# Side-chain swaps in a minibinder against a Pseudovibrio phosphatase

A loop tryptophan is the landmark of this site on a protein-tyrosine-phosphatase from Pseudovibrio. It shares the surface with a leucine, a pair of adjacent tyrosines and several charged residues.

Target sequence: MVVKQRRVLFVCLGNICRSPLAEGVFRHHVKQAGLEEQIYVDSAGTANWHRGKKPDIRSIQTAQKHGIDISNQEARQLEDEDFEKFHYIVAMDSTNLANIQAKAPYLHTANVRLLLQDEQKDVPDPYYGANEGFDEVYELVRGGTYNFLQEIRDVMEPTEI

Starting minibinder, 83 residues: QKIDFSKMTHEEFIKEFSELLELAKKGDPNPLKEFAKEMAEGMGMSPEEAEKLLEEKGFGDDFDPDDDSAFKILDEMLKKIKQ

Modelled complex:
Amino acid sequence: MVVKQRRVLFVCLGNICRSPLAEGVFRHHVKQAGLEEQIYVDSAGTANWHRGKKPDIRSIQTAQKHGIDISNQEARQLEDEDFEKFHYIVAMDSTNLANIQAKAPYLHTANVRLLLQDEQKDVPDPYYGANEGFDEVYELVRGGTYNFLQEIRDVMEPTEI
Amino acid sequence: QKIDFSKMTHEEFIKEFSELLELAKKGDPNPLKEFAKEMAEGMGMSPEEAEKLLEEKGFGDDFDPDDDSAFKILDEMLKKIKQ
């Protein structure tokens, strides 16, 4: 019997700071909820310039402080196939959202949205900032991915759980 | 008008660099070379110092737009400007 999955993709600009952290934190929430077999998570970037790199060391260190290991992730660019493969494509900020929508194939089935959709709020890009910006990103991502998991759970059928 | 690199965002840098690199790949590298020179001057270098450094870093007459090092060099310059 094949287990039906919900597939979630977090997207930022470079896939080295924000979306790797969102992937790691969301995967942690999924694990704590016992939903590892029902929910698949990945991340990608809208740009290609960091492709193949590990997450930024500041993101790795920030996740590590909270018991989350993202050090084995590898940066990749968002592809057309992602719009068919993933049920949810979740942007870190409004610029990411616009860029995802501009890249979307003519016809696609993905639900493209902002992580902090209810707050209409961005997760700021910490790349050129001080280390404290990464703590702010973590807190926004932790709350946002937790709330997003609850939204997914609310629409899951009993046979999917 | 001169770019204020201290206000350039990560998104803006990637967009600008990518557009200028595409021009260089089509045989017009001068806009990218001028962008690099302006960035070096934004770090406090004289025009002469900027030109010399950029020639040493591969932005001279033998510039190769397929070499990945240009992005890394300019990204590091921008980091220094913003600190």

Every structure and binding effect here is computed, not measured.

At the start, binder helix 1 runs from target L13 and D125 to the tryptophan, W49, while binder helix 4 spans target W49, H50, Y127 and Y128. Each step makes one or more swaps in the running best, the most favored binder so far.

## Step 1: H10N

Binder H10, in helix 1, sits against target L13, D125, Y127 and Y128 and hydrogen-bonds to D125. Versus the running best, the H10N variant is predicted to be the weaker binder. It cannot be placed reliably on the target. Asparagine can still donate a hydrogen bond, but in this background it may fill the space less well. The starting design stays.

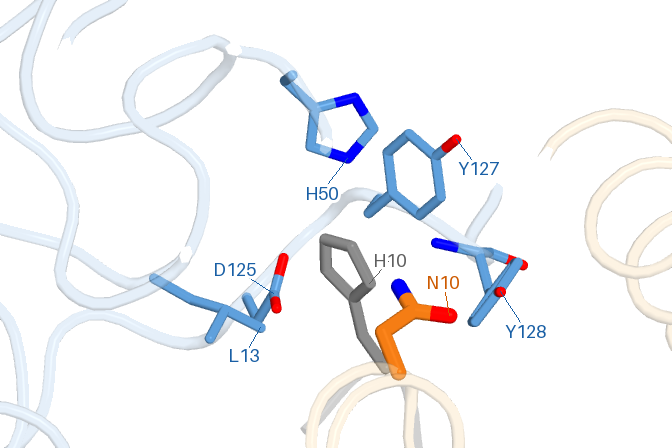
H10N laid onto the earlier design's pose, with the old side chain gray, the new one orange, and target L13, H50, D125, Y127 and Y128 blue. Only one of the repeated predictions is pictured each time, with dashes for its possible hydrogen bonds; only those that persist from model to model count as bonds in the text.

## Step 2: I14T

Binder I14, in helix 1, contacts target L13, A47 and W49. Modelled binding strength for the I14T variant seems higher than for the running best. The smaller, more polar threonine touches only target L13, and binder F71 loses contact with target H50. These losses do not explain the gain. I14T is carried forward.

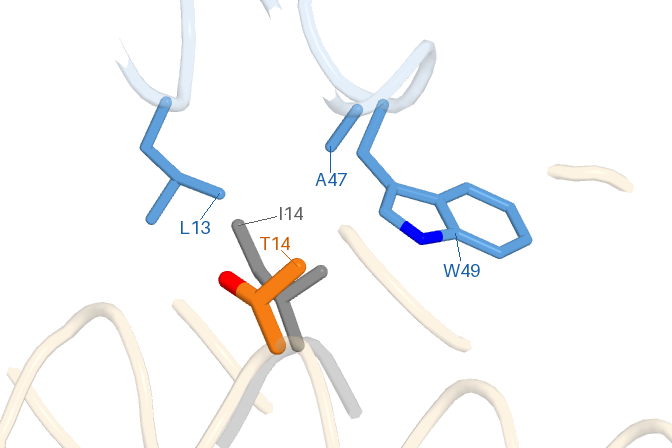
I14T beside target L13, A47 and W49.

## Step 3: H10N

With binder T14 in place, H10 still hydrogen-bonds to target D125 amid L13, Y127 and Y128. For the H10N variant, we'd expect binding to be far weaker than the running best's. No dependable binding mode emerges, suggesting that T14 does not make up for the lost ring. The swap is dropped.

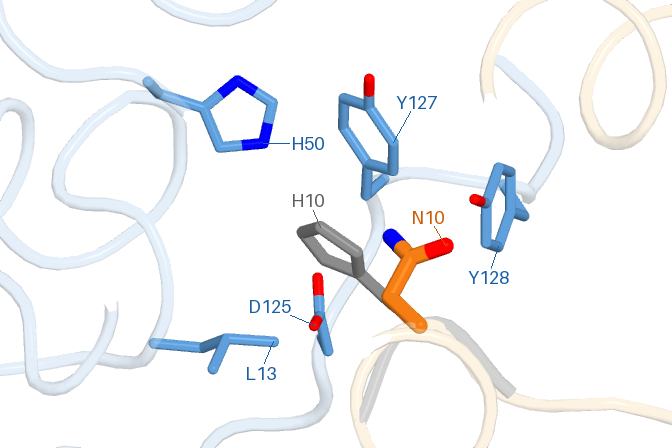
H10N overlaid on the earlier pose, near target L13, D125, Y127 and Y128.

## Step 4: H10M+L78A

Binder H10 bonds to target D125, and both it and helix 4's L78 lean on target Y128. Predicted affinity following H10M+L78A turns out much lower, and the pair is discarded. The complex becomes uncertain. Methionine cannot donate histidine's hydrogen bond and alanine offers little hydrophobic surface, so either swap could be responsible.

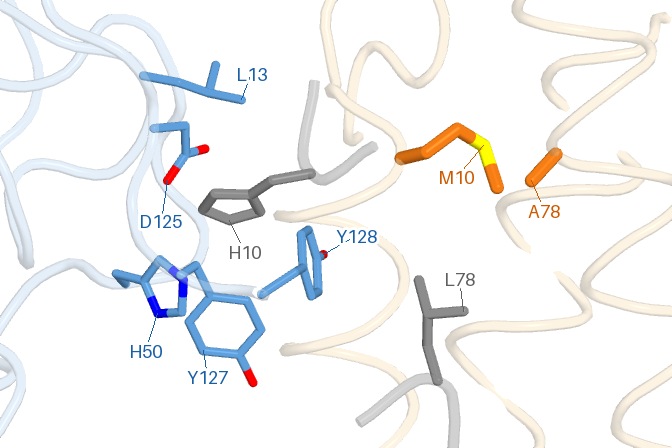
H10M+L78A with target L13, D125, Y127 and Y128.

## Step 5: D68Q

Binder D68, in helix 4, only grazes target W49. Versus the running best, the D68Q variant is predicted to be much the weaker binder, so D68 stays. The variant's placement is unresolved. So faint a contact does not explain this, though the lost negative charge may matter near target R51 and K53.

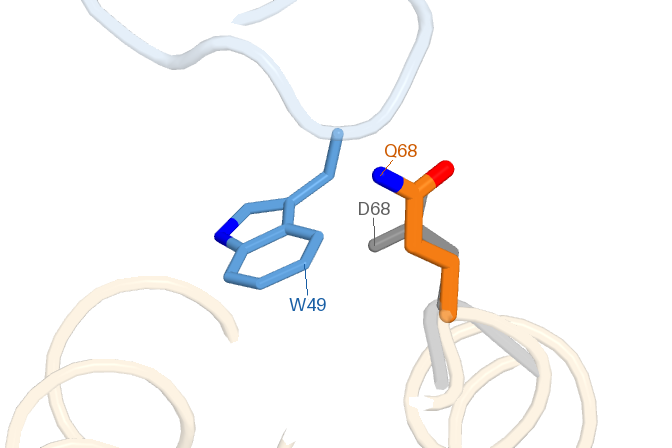
D68Q laid onto the earlier pose beside target W49.

## Step 6: D75S+L78K

In helix 4, binder D75 hydrogen-bonds to target Y127 and Y128, while binder L78 rests against the latter. Computed binding strength for the D75S+L78K variant seems far lower than for the running best. Its contacts cannot be assigned with confidence. Serine may be too short to reach the tyrosines, and lysine puts a charge at a hydrophobic contact, but their effects are not separated. Neither is kept.

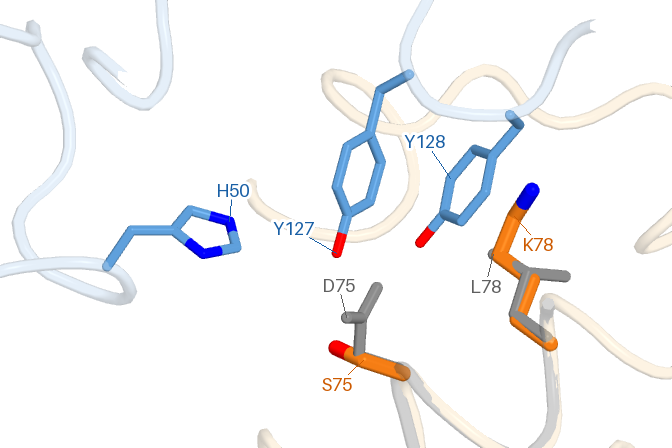
D75S+L78K overlaid on the earlier pose, with target H50, Y127 and Y128.

## Step 7: F17M

Binder F17, in helix 1, lies against target W49. For the F17M variant, we'd expect binding to be weaker than the running best's. Methionine only brushes the tryptophan, probably because a flexible chain covers the flat indole less well than a ring does. F17 remains.

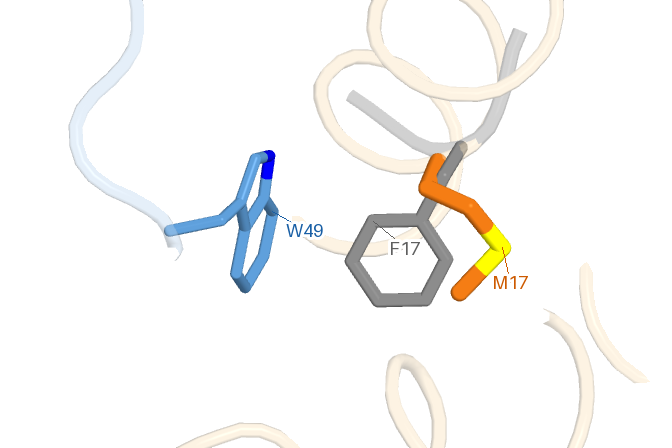
F17M next to target W49.

## Step 8: L32Q+F71L+L78E+K79E

Binder L32, in helix 2, has no lasting target contact. In helix 4, F71 meets target W49, L78 meets target Y128, and K79 lies along both target tyrosines, hydrogen-bonding to Y127. Predicted affinity following L32Q+F71L+L78E+K79E turns out far lower, and the set is dropped. No clear pose results. New acids may disrupt the tyrosine contacts, or the other swaps may loosen the fold or its hold on the tryptophan.

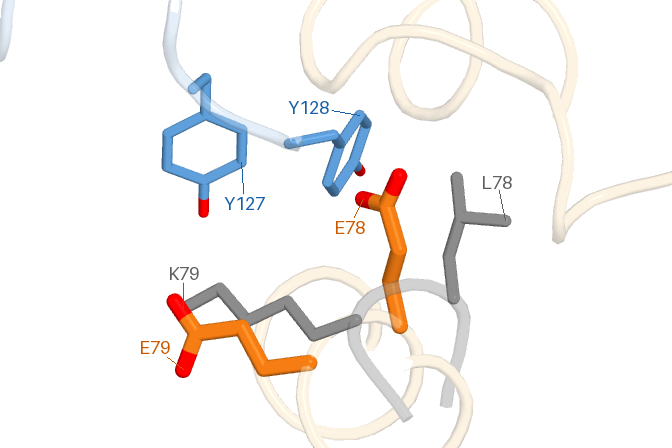
K79E and L78E laid onto the earlier pose, by target Y127 and Y128.

## Step 9: K82Y

Binder K82, at the end of helix 4, touches target Y128. Versus the running best, the K82Y variant is expected to be a far weaker binder. It has no trustworthy placement, so the cause is unclear; a rigid ring may not fit where lysine can bend. K82 is retained.

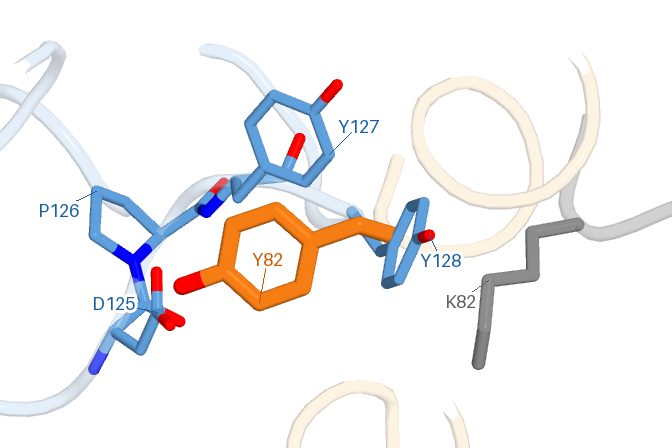
K82Y overlaid on the earlier pose, with target D125, P126, Y127 and Y128.

## Step 10: F71I

Binder F71 presses on target W49 from helix 4. Modelled binding strength for the F71I variant seems much lower than for the running best. The docking becomes uncertain. Branched isoleucine plausibly lacks the reach and flat face that suit the tryptophan, and F71 stays.

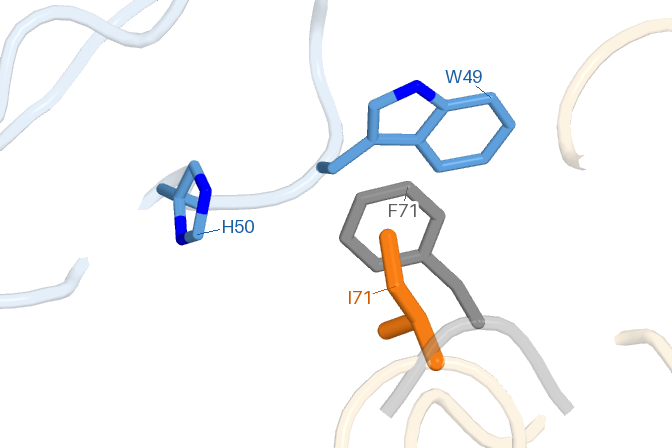
F71I beside target W49 and H50.

## Step 11: S18T+L78M

Binder S18, in helix 1, hydrogen-bonds to target W49, and binder L78 contacts target Y128. For the S18T+L78M variant, we'd expect binding to be stronger than the running best's. Both new residues preserve those interactions, although binder D75 loses its hydrogen bond to target Y128. Threonine's methyl may steady its hydroxyl, or methionine may mold better to the tyrosine; neither is tested alone. Both are carried forward.

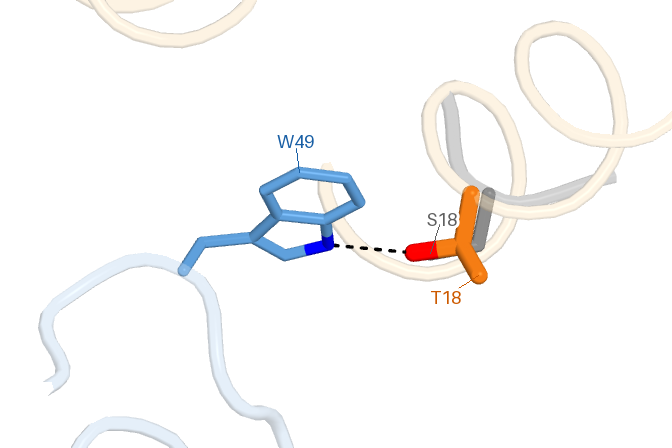
S18T next to target W49.

## Step 12: H10N

In the binder now carrying T14, T18 and M78, H10 retains its contacts with target L13, D125, Y127 and Y128. Computed affinity following H10N turns out far lower. The pose is again unreliable, so this background also appears to depend on the histidine, which stays.

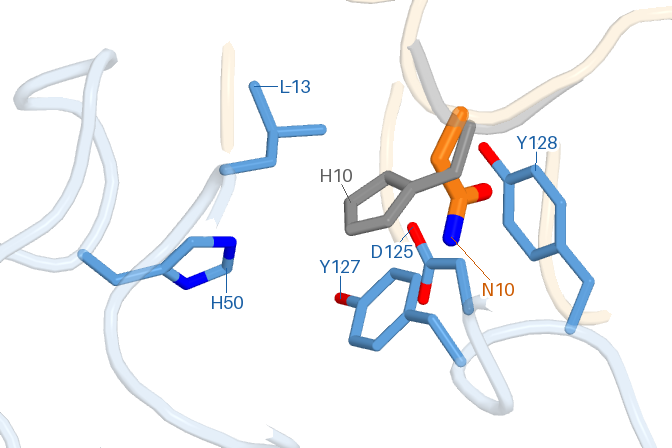
H10N laid onto the earlier pose, among target L13, D125, Y127 and Y128.

## Step 13: T9I+E11K+F13E+F17L

Binder T9, in a loop, and F13, in helix 1, skim target Y128. Binder E11 touches target L13 and T95 and hydrogen-bonds to N99, while binder F17 meets target W49. Versus the running best, the T9I+E11K+F13E+F17L variant is predicted to be much the weaker binder. It finds no convincing position. The charge reversal or the loss of aromatic rings could unsettle helix 1, but no swap can be singled out. All are dropped.

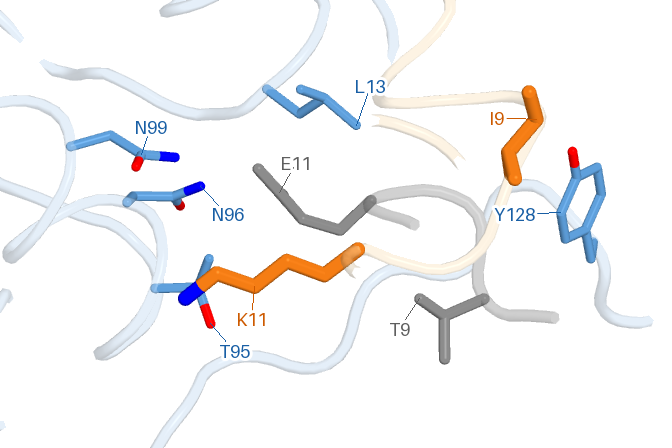
E11K and T9I overlaid on the earlier pose, with target L13, T95, N96, N99 and Y128.

## Step 14: K72D

Binder K72, in helix 4, makes no consistent contact with the target. Predicted binding strength for the K72D variant seems higher than for the running best. The aspartate forms a salt bridge with target K53, so the likely benefit is attraction where a like charge once sat. K72D is carried forward.

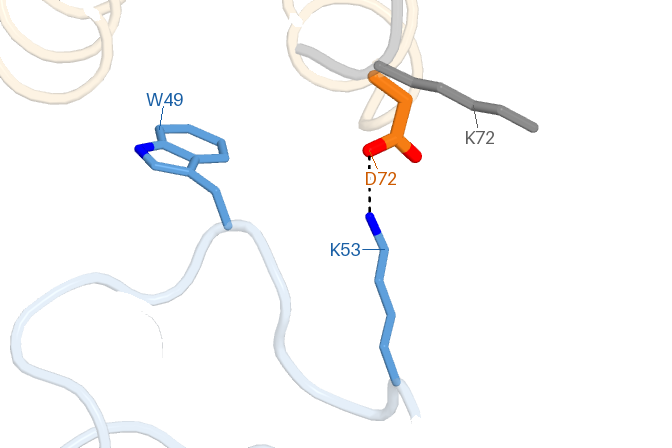
K72D with target W49 and K53.

## Step 15: H10A+F17Y+D68E+M78I

Binder H10 bonds to target D125, F17 contacts target W49, D68 now forms a salt bridge with target R51, and M78 contacts target Y128. For the H10A+F17Y+D68E+M78I variant, we'd expect binding to be far weaker than the running best's.

Binder A10 touches only target Y128, which I78 also reaches. Binder E68 loses the salt bridge, and Y17 hardly meets target W49. Binder T18 and L21 let go of that tryptophan, although T14 gains contact with it and K79 with target Y128. The cost may be spread across these losses, and the set is discarded.

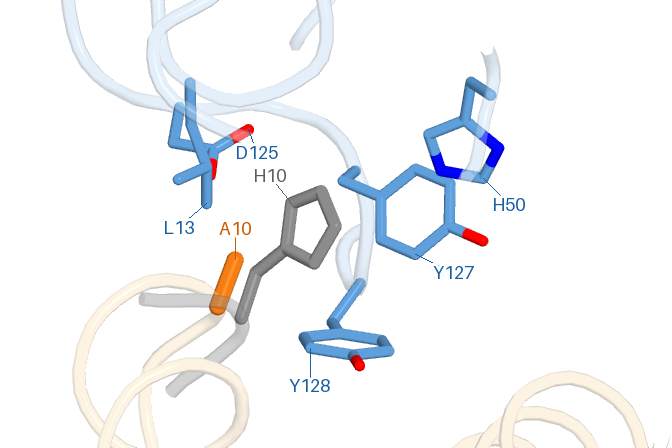
H10A amid target L13, D125, Y127 and Y128.

## Step 16: H10N+T14H+L21V+L53Y

Binder H10 bonds to target D125 beside L13 and the tyrosines, T14 touches target L13, and L21 touches target W49. Binder L53, in helix 3, has no stable target contact. Predicted affinity following H10N+T14H+L21V+L53Y turns out higher, and all four are carried forward.

Binder N10 hydrogen-bonds to target D125 and contacts L13, Y127 and Y128, while binder H14 spans target L13, A47 and W49. Binder V21 only grazes the tryptophan, and Y53 gains no steady contact. Binder E11 moves its hydrogen bond from target N99 to N96 and approaches the like-charged D93. Since H10N alone is disfavored in every earlier background, its companions probably compensate. H14's wider reach is a candidate, but no variant isolates it.

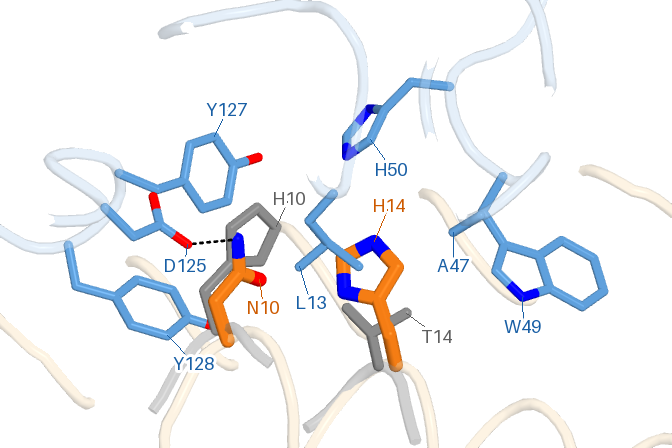
H10N and T14H with target L13, A47, W49, D125, Y127 and Y128.

## Step 17: F13V

Binder F13 makes only glancing contact with target Y128. Versus the running best, the F13V variant is expected to be a far weaker binder. Its pose is undetermined. The lost contact explains little; the ring may instead support the binder's own helices. F13 is kept.

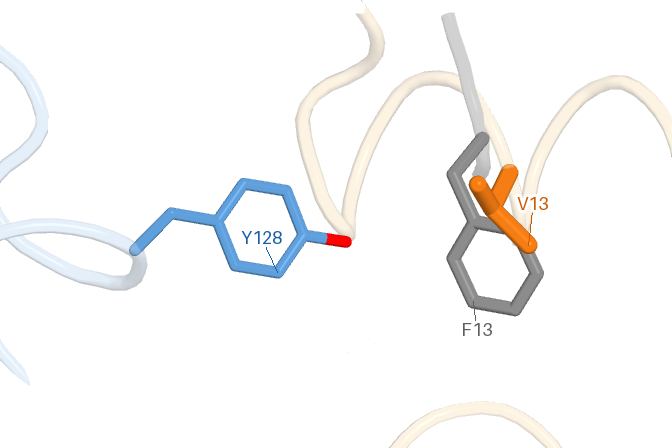
F13V laid onto the earlier pose near target Y128.

## Step 18: M78F

Binder M78 rests against target Y128. Computed binding strength for the M78F variant seems far lower than for the running best. Phenylalanine still meets that tyrosine. Binder N10 loses contact with target Y127 but gains a hydrogen bond to Y128, and binder K79 gains one to target Y127. These changes do not account for so large a drop, though a rigid ring may crowd its neighbors. M78 stays.

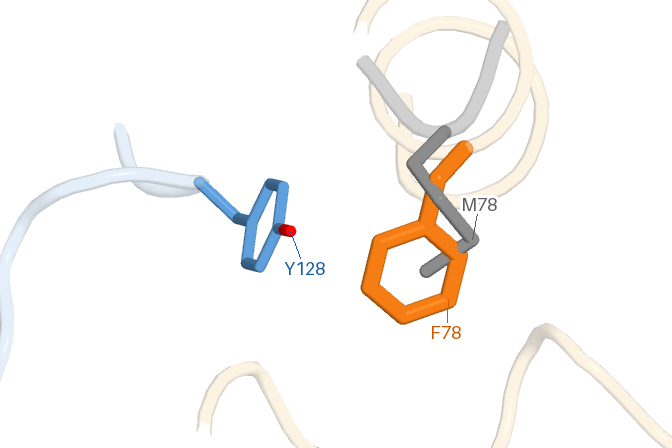
M78F beside target Y128.

## The final design: H10N+I14H+S18T+L21V+L53Y+K72D+L78M

The overall best comes from step 16. It is predicted to bind far better than the start, with a confidently modelled interface.

Final sequence: QKIDFSKMTNEEFHKEFTELVELAKKGDPNPLKEFAKEMAEGMGMSPEEAEKYLEEKGFGDDFDPDDDSAFDILDEMMKKIKQ

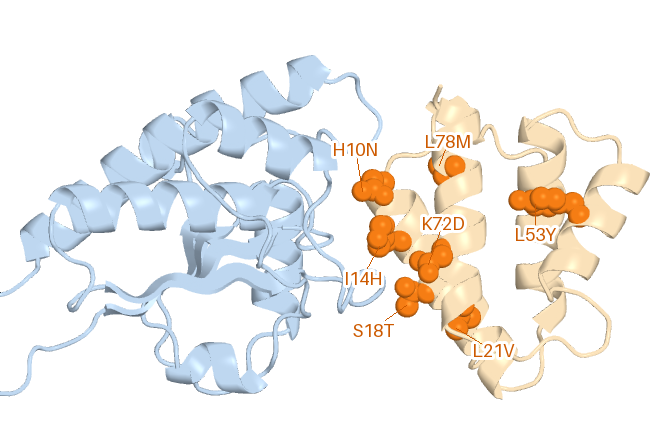
The final complex, with the target pale blue, the binder pale orange and side chains that differ from the start as orange spheres.

## What this target wants from a binder

Around target W49, the predictions favor phenylalanine at binder positions 17 and 71 and a small hydroxyl side chain at 18. Replacing either ring with a nonaromatic chain lowers predicted binding. Nearby, they favor aspartates at binder 68 and 72, facing target R51 and K53.

At target Y127 and Y128, the favored binder has a hydrogen-bond acceptor at 75, a flexible hydrophobic chain at 78 and lysines at 79 and 82, although 75 and 79 are changed only in combinations. Aromatic swaps at 78 and 82 are best avoided, as is shrinking binder F13, despite its faint target contact.

Near target L13 and D125, the predictions favor a hydrogen-bond donor at binder 10, with binder E11 reaching toward target T95 and N96. Histidine is preferred at 10 in single swaps, and asparagine is favored only alongside T14H+L21V+L53Y. Binder 14 accommodates threonine or, within that set, histidine, so the predictions support keeping those four swaps together.